The target was an mRNA interferase from Clostridia.

Target sequence: MAGRIYRGDLYYVDLEPVVGSEQGGLRPALIIQNNIGNFYSPTVIVAALSGRIETKAKMPTHHLIKANGRLEDDSLVLLEQIRTVDKSRLHEFAGHLNESDMLDVDKCLAISIALDKLYSSR

Starting minibinder sequence: MPLLFLLFNRRESKDILLRAFREFLELTGQMNEAAEEAIRAIERMKREGWAIQDAYDEAAIVAIEAGLYEEWKEYVERKLREELERKR

Here is the predicted structure of the unmutated complex.
């Protein structure tokens, strides 16, 4: 068996086939599903990464991560580009984000799916 | 995961989790190979700076497989409250 899949892991993910404006191709993506789900489910939930930092950097649902030895370039995690994929779509492991990055990812995800207002004072 | 974990710093939270988990496994007779693997994974997550939720989920999976998930949730929450009392 391939190693365990954890929330915060980066993998290259085959996103084909796609329809219309859906994000496609083999690209790095971040595992955002909880680890109980990652353990038991045949599917995971991912957020796509993009290297087009200058065109997307100003959205509140984007989180910048720095290049590492496996991720060649600085990239934006796009928390509005989330998708459920079968585990068989996961290819090469590309690193793991630390707790600080994941806290920022959590904020971006909450904004993307309108959960940030549930935690704000009313 | 008990939100009380967020009242501790990153290392403290994982140390409390590991201590509670080992105690729970001993009390319930569940120290087996899967539990030992989970302990090693949590120790690695602590060293590598992973989120506390990831570490908690490793322990939770062991408890779920043992049919003791509710008991584990109650146990870890009580241990967290005890730790908060010690900080006063």
């Amino acid at each position: 068996m391939a190693g365990r899949i954890y929330r915060g892991d980066l993998y290259y993910v085959d996103l084909e086939p796609v329809v219309g404006s859906e994000q496609g191709g083999l690209r790095p993506a971040l595992i955002i599903q909880n680890n109980i789900g990652n353990f038991y489910s045949p599917t995971v939930i991912v957020a796509a990464l993009s290297g087009r930092i200058e065109t997307k950097a100003k959205m509140p649902t984007h989180h910048l991560i720095k290049a590492n030895g496996r991720l060649e370039d600085d990239s934006l995690v796009l928390l509005e580009q989330i998708r459920t994929v079968d585990k068989s779509r996961l290819h090469e492991f590309a690193g793991h984000l630390n707790e600080s990055d994941m806290l920022d990812v959590d904020k971006c995800l909450a904004i993307s799916i309108a959960l940030d207002k549930l935690y704000s004072s009313r | 995961m008990p939100l009380l974990f967020l009242l501790f710093n990153r290392r403290e939270s994982k140390d409390i989790l590991l201590r509670a988990f080992r105690e729970f496994l001993e009390l319930t007779g569940q120290m087996n190979e899967a539990a030992e693997e989970a302990i090693r994974a949590i120790e690695r997550m602590k060293r590598e700076g992973w989120a506390i939720q990831d570490a908690y989920d490793e322990a939770a999976i062991v408890a779920i497989e043992a049919g003791l998930y509710e008991e584990w949730k109650e146990y870890v929450e009580r241990k967290l409250r005890e730790e908060l009392e010690r900080k006063r």

All structures here were modelled, and every effect on binding is a prediction drawn from them, not a measurement.

## Mutant 1

Once K14H+R44L+W50H was made, the binder was predicted to grip the target far more loosely than the running best, then the starting design. In binder helix 2, position 14 gave up its salt bridge to target Glu99, as did the unmutated Arg10. Leu44 in helix 3 lost a marginal contact with target Tyr6. The loop residue Trp50 had rested against target Tyr6 and His96, but the smaller His50 reached only His96. New hydrogen bonds from binder Asp57 and Glu58 did not compensate, and no single mutation could be blamed.

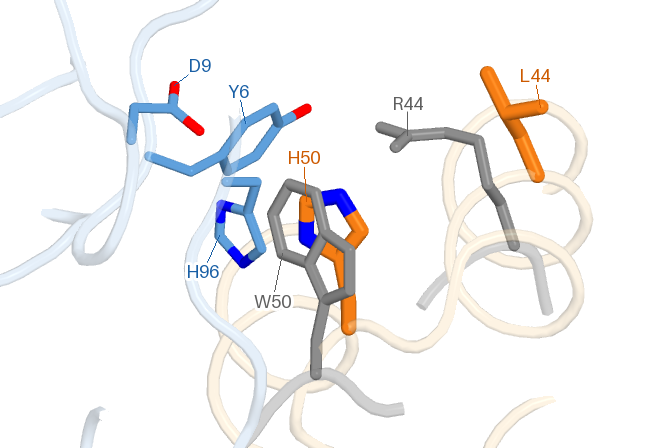
W50H and R44L near target Tyr6, Asp9 and His96, with old side chains in gray, new ones in orange and target residues in blue. In every panel, a dashed line is a polar contact in that particular model; the text goes by what most predictions agree on, which may be fewer bonds.

## Mutant 2

W50F appeared to impair modelled binding severely. Phe50 still lay against target Tyr6 and His96, and the only contact lost was between binder Ile64 and target Ile36. The contacts explained little, though tryptophan's larger ring system may have covered this patch more fully.

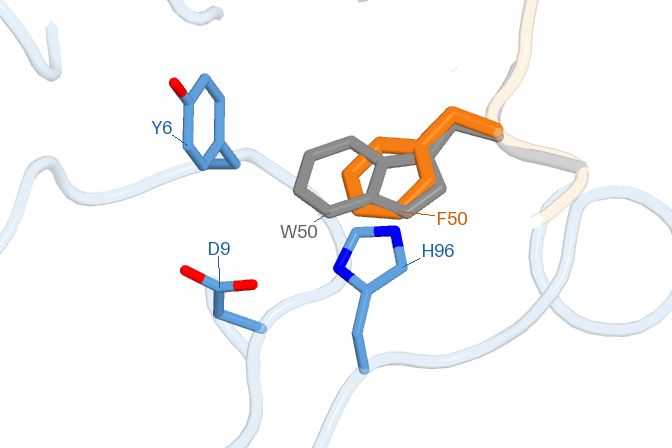
W50F beside target Tyr6, Asp9 and His96.

## Mutant 3

Taken as a set, R10M+I61N+E65Y appeared to disfavor predicted binding. Uncharged Met10 lost arginine's salt bridge and packing with target Glu99. In binder helix 4, Asn61 kept contact with target Phe39 and hydrogen-bonded to Tyr40, but no longer met Ile36. Tyr65 only grazed target Tyr40, to which glutamate had hydrogen-bonded. The lost charge pair and nonpolar packing may have outweighed the hydrogen bonds gained here and elsewhere.

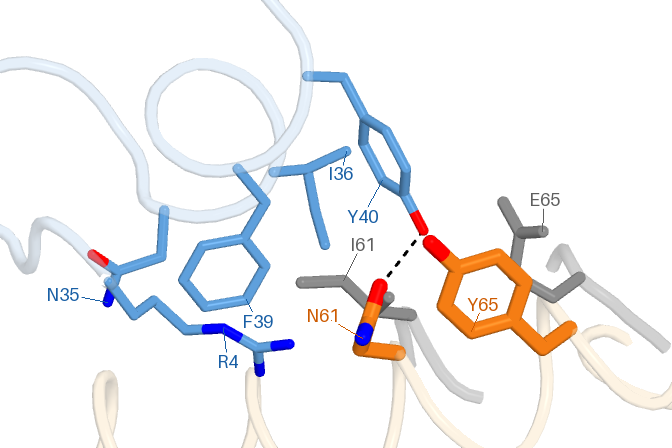
I61N and E65Y with target Arg4, Asn35, Ile36, Phe39 and Tyr40.

## Mutant 4

Introducing E58Q+I64H+Y69T sharply decreased the binder's predicted affinity. No reliable bound arrangement emerged, so only the old contacts offered clues. In binder helix 4, Glu58 had paired with target Arg4 and leaned on Tyr6, while Ile64 had packed against target Ile36 and Tyr40. Tyr69 in helix 5 had just brushed target Ile36. Removing the acid's charge or putting a polar ring on the hydrophobic patch could each have been costly.

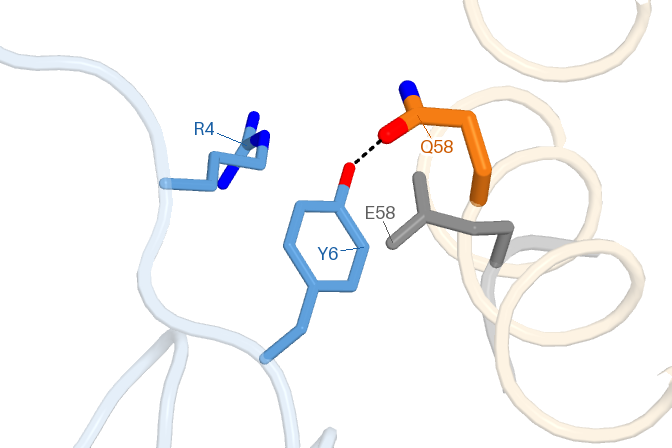
E58Q beside target Arg4 and Tyr6.

## Mutant 5

With D54M in place, the binder was expected to hold the target much more weakly than the running best. Asp54 in helix 4 had hydrogen-bonded to target Asn35, whereas Met54 lay against target Arg7. Nonpolar contact seemed a poor substitute for a short side chain's hydrogen bond here.

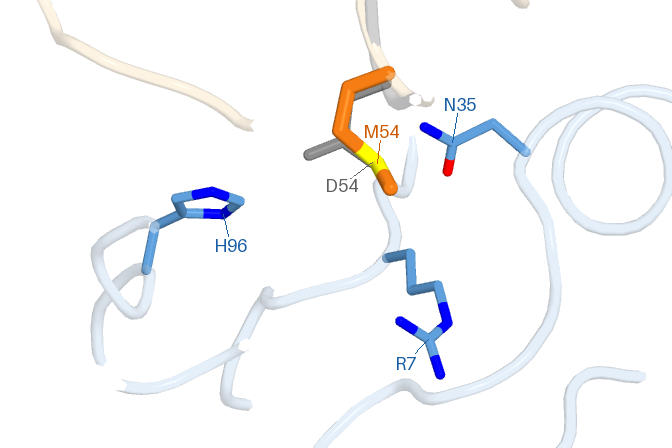
D54M among target Arg7, Asn35 and His96.

## Mutant 6

W50G appeared to do great harm to predicted binding. The complex could not be modelled with confidence. Glycine removed the entire side chain that had covered target Tyr6 and His96, and may also have loosened the binder loop. Together with the histidine and phenylalanine variants, this suggested a need for tryptophan's full bulk.

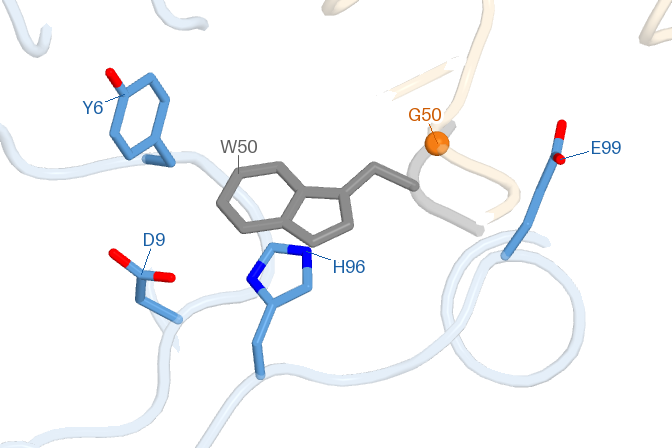
W50G with target Tyr6, Asp9, His96 and Glu99.

## Mutant 7

Taken on its own, E65M appeared strongly unfavorable for computed binding. Binder Glu65 had both packed against and hydrogen-bonded to target Tyr40, but Met65 settled against target Phe39 instead. Since the two side chains are similar in length, the missing carboxylate, a good partner for a tyrosine hydroxyl, was the likely cause.

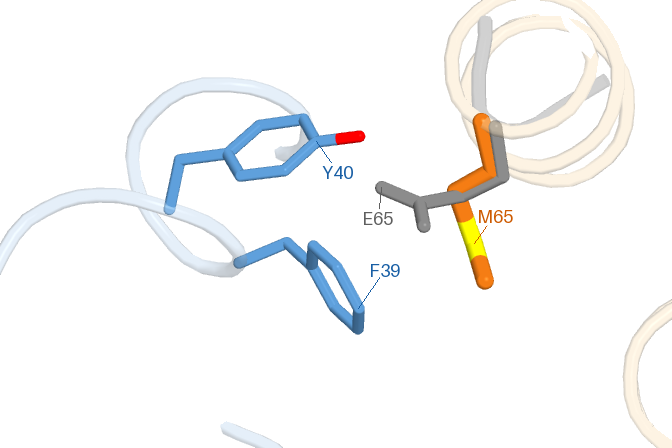
E65M next to target Phe39 and Tyr40.

## Mutant 8

Introducing R10H+A51L+I64H greatly lowered predicted affinity. The binder had no convincing placement on the target. Its Arg10 and loop residue Ala51 had both contacted target Glu99, where histidine might have been too short and weakly charged, and leucine too bulky. I64H again replaced a hydrophobic contact with target Ile36 and Tyr40, but was never tested alone.

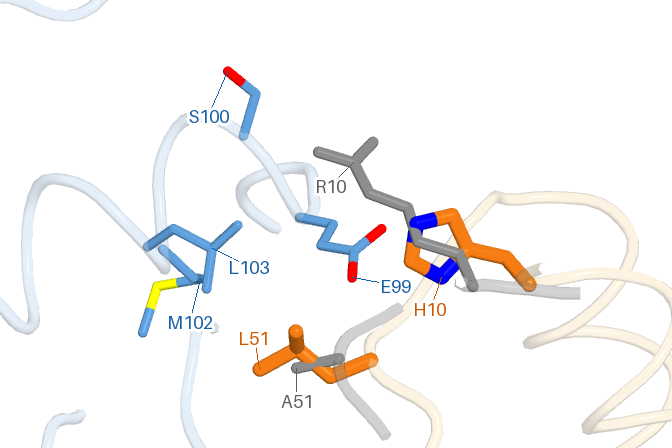
R10H and A51L near target Glu99, Ser100, Met102 and Leu103.

## Mutant 9

Once R44E+Q53S+D54N was made, the binder was predicted to grip the target more tightly than the running best. Asn54 kept the hydrogen bond to target Asn35 and added one to the backbone of target Arg7, plausibly because an amide can donate as well as accept. Ser53 lightly touched target Asn35, where glutamine had made no lasting contact. Glu44 exchanged a faint contact with target Tyr6 for packing against Met1, which binder Met45 and Trp50 now also reached.

Binder Ile52 gained a backbone hydrogen bond with target Glu99, while binder Asp57 and Ile64 left target Ile36 and Asp57 lost its bond to the Asn35 backbone. The credit could not be divided, and all three mutations were carried forward.

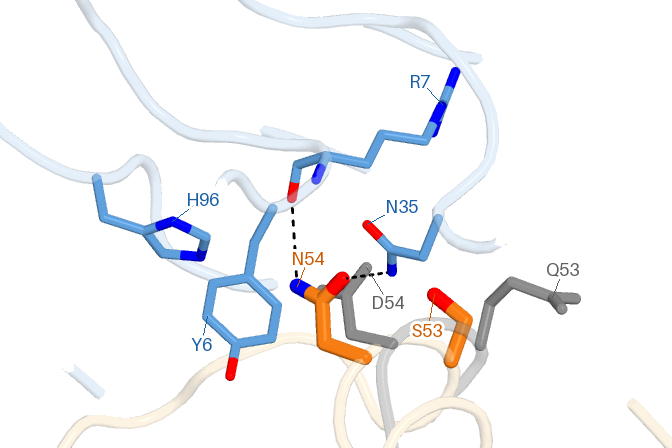
D54N and Q53S with target Tyr6, Arg7, Asn35 and His96.

## Mutant 10

D57N appeared to weaken modelled binding greatly against the new running best. Asn57 in helix 4 still touched target Asn35 but lost aspartate's hydrogen bond to it, and the link from binder Ile52 to target Glu99 also disappeared. The charged carboxylate was probably the better acceptor for the target's amide.

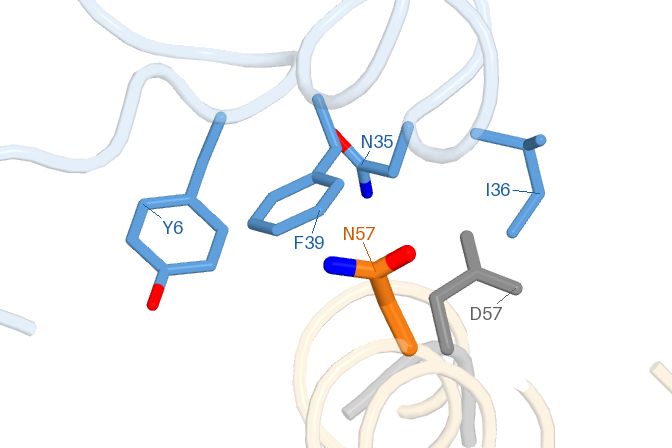
D57N with target Tyr6, Asn35, Ile36 and Phe39.

## Mutant 11

By itself, K14F appeared to favor predicted binding. Binder Lys14 by now only skimmed target Glu99, so there was no salt bridge to lose. Phe14 made no persistent target contact, and the backbone bond from binder Ile52 to target Glu99 was lost. These contacts did not explain the gain, which may have arisen within the binder. K14F joined the running best.

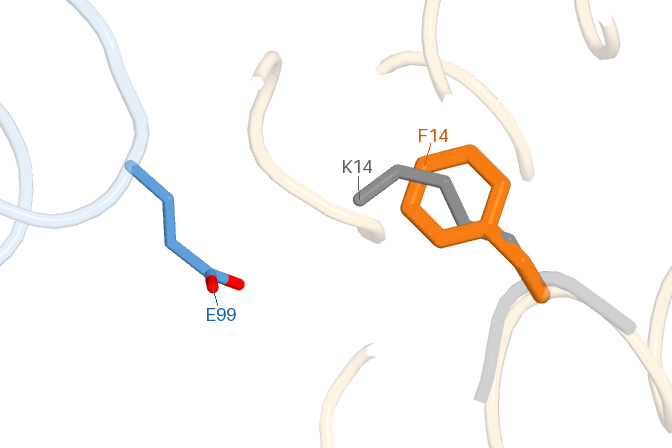
K14F near target Glu99.

## Mutant 12

Introducing N54R+I61S+E65S cut predicted affinity steeply. No dependable complex was obtained. Binder Asn54 had hydrogen-bonded to target Arg7 and Asn35, Ile61 had packed against target Arg4, Phe39 and Tyr40, and Glu65 had hydrogen-bonded to Tyr40. A long cation beside target Arg7 may have been unwelcome, and the serines were probably too short to replace the other contacts.

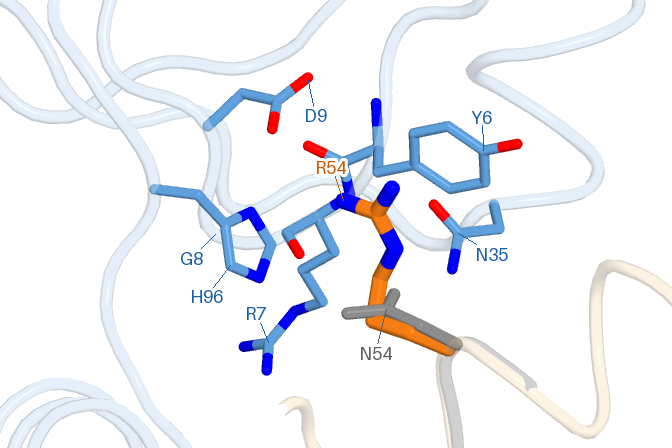
N54R laid onto the earlier design's pose, with target Tyr6, Arg7, Asn35 and His96.

## Mutant 13

After A41F+E44A+N54D, the binder's predicted grip was far looser than that of the running best. In helix 3, Phe41 reached target Tyr6, where alanine had only brushed Met1. Ala44 lost target Met1, as did binder Met45 and Trp50. Met45 also left target Tyr6, perhaps displaced by the new ring. Asp54 kept its bond to target Asn35 but not to the Arg7 backbone. Binder Asp57 and Ile64 regained target Ile36, evidently to little benefit. The result fitted a preference for Asn54 without isolating it.

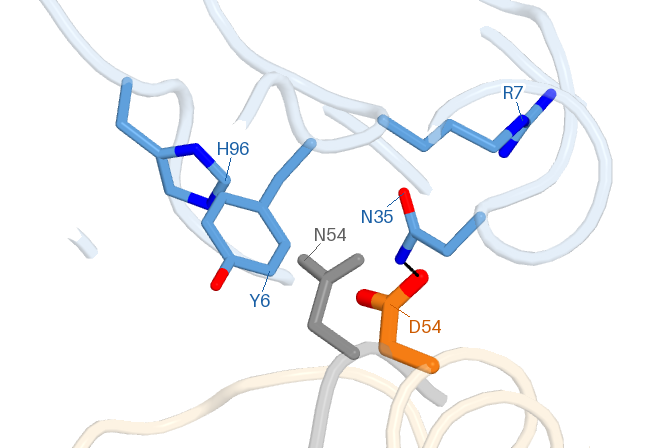
N54D among target Tyr6, Arg7, Asn35 and His96.

## Mutant 14

G49R+S53Q+N54Y appeared to impair predicted binding badly. The model gave no trustworthy bound position. Binder Gly49 had made a backbone-to-backbone hydrogen bond with target Glu99, and arginine may have strained that loop. Gln53 merely restored the starting residue in place of a serine that grazed target Asn35. Tyr54 was probably too large to reproduce asparagine's bonds to target Arg7 and Asn35.

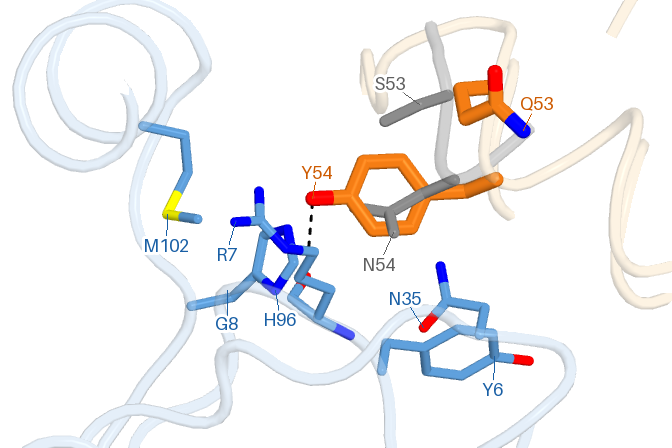
N54Y and S53Q with target Tyr6, Arg7, Asn35 and His96.

## Mutant 15

Taken alone, E65F appeared to disfavor computed binding heavily. The bound structure became uncertain. Phenylalanine could not replace binder Glu65's hydrogen bond to target Tyr40. Every substitution tried here had removed the carboxylate, which seemed more useful than a ring beside this aromatic patch.

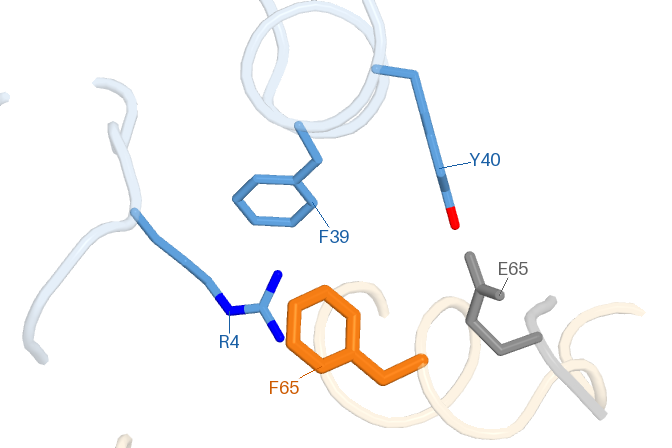
E65F laid onto the earlier design's pose, beside target Arg4, Phe39 and Tyr40.

## Mutant 16

Introducing E44Y+D57N+E58F brought a large drop in predicted affinity. No credible docking was found. Binder Glu44 had touched target Met1, and Glu58 had formed a salt bridge with target Arg4 and a hydrogen bond with Tyr6, both impossible for phenylalanine. D57N, which had removed a bond to target Asn35, was already very costly alone, so the aromatic mutations could not be judged separately.

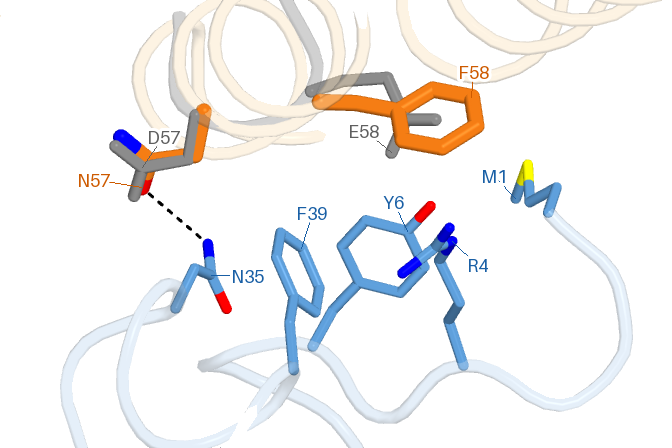
E58F and D57N with target Met1, Arg4, Tyr6, Asn35 and Phe39.

## Mutant 17

Once R19E was made, the binder was expected to hold the target more tightly than the running best. Neither residue at this helix 2 position made a stable target contact. Packing against target Tyr40 passed from binder Ile61 to Glu65, a shift that did not clearly explain the gain. The charge reversal may have acted indirectly, and it was kept.

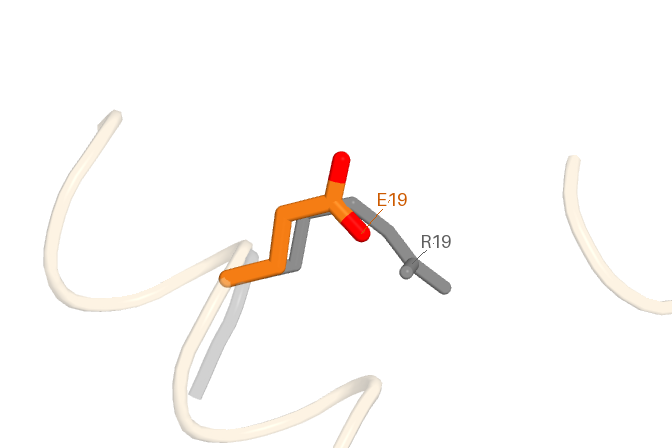
R19E, with no target residue close enough to be drawn.

## Mutant 18

G49H appeared to impair predicted binding. His49 preserved the backbone hydrogen bond with target Glu99. Elsewhere, binder Asn54 gained contact with target Tyr6, and Ile64 lost target Tyr40. The cause was unclear, though glycine's conformational freedom may have suited the loop. Gly49 was retained.

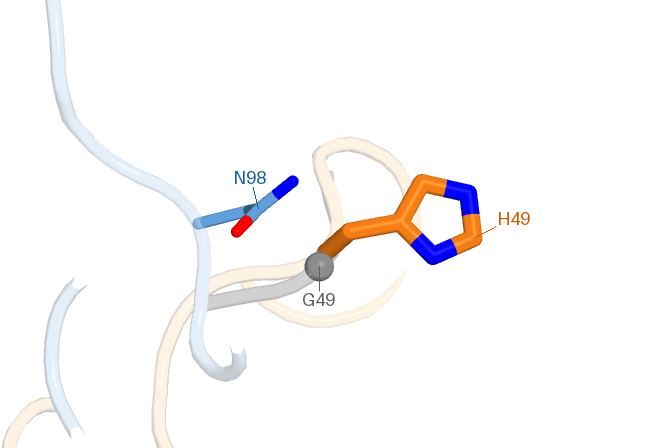
G49H beside target Asn98.

## The best design

Mutant 17 was the best overall, carrying K14F+R19E+R44E+Q53S+D54N. Its interface was modelled with confidence, and it was predicted to bind far better than the starting design.

Final sequence: MPLLFLLFNRRESFDILLEAFREFLELTGQMNEAAEEAIRAIEEMKREGWAISNAYDEAAIVAIEAGLYEEWKEYVERKLREELERKR

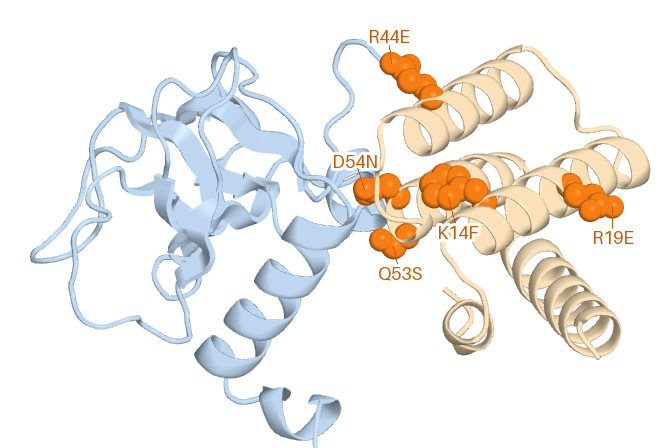
The whole final complex, with the target in pale blue, the binder in pale orange and side chains that differ from the start as orange spheres.

## What the target wanted

The predictions favored a binder helix 4 with well-matched polar groups: Asn54 for target Asn35 and the Arg7 backbone, Asp57 for target Asn35, Glu58 for target Arg4 and Tyr6, and Glu65 for target Tyr40. Hydrophobic Ile61 and Ile64 covered target Phe39 and Tyr40. Single mutations supported the acids at 57 and 65 and a short polar residue at 54, while the evidence at 58, 61 and 64 came only from combinations.

The predictions also favored a large aromatic Trp50 over target Tyr6 and His96, with binder Met45 alongside on Tyr6. Around target Glu99, they favored keeping binder Gly49 and, less certainly, Arg10 and the small Ala51. Binder Phe14 and Glu19 helped without lasting target contacts.

The changes to avoid, by these predictions, were shrinking Trp50, enlarging Gly49, neutralizing Asp57, and replacing the hydrogen-bonding side chains at binder positions 54 and 65 with hydrophobic or bulky ones.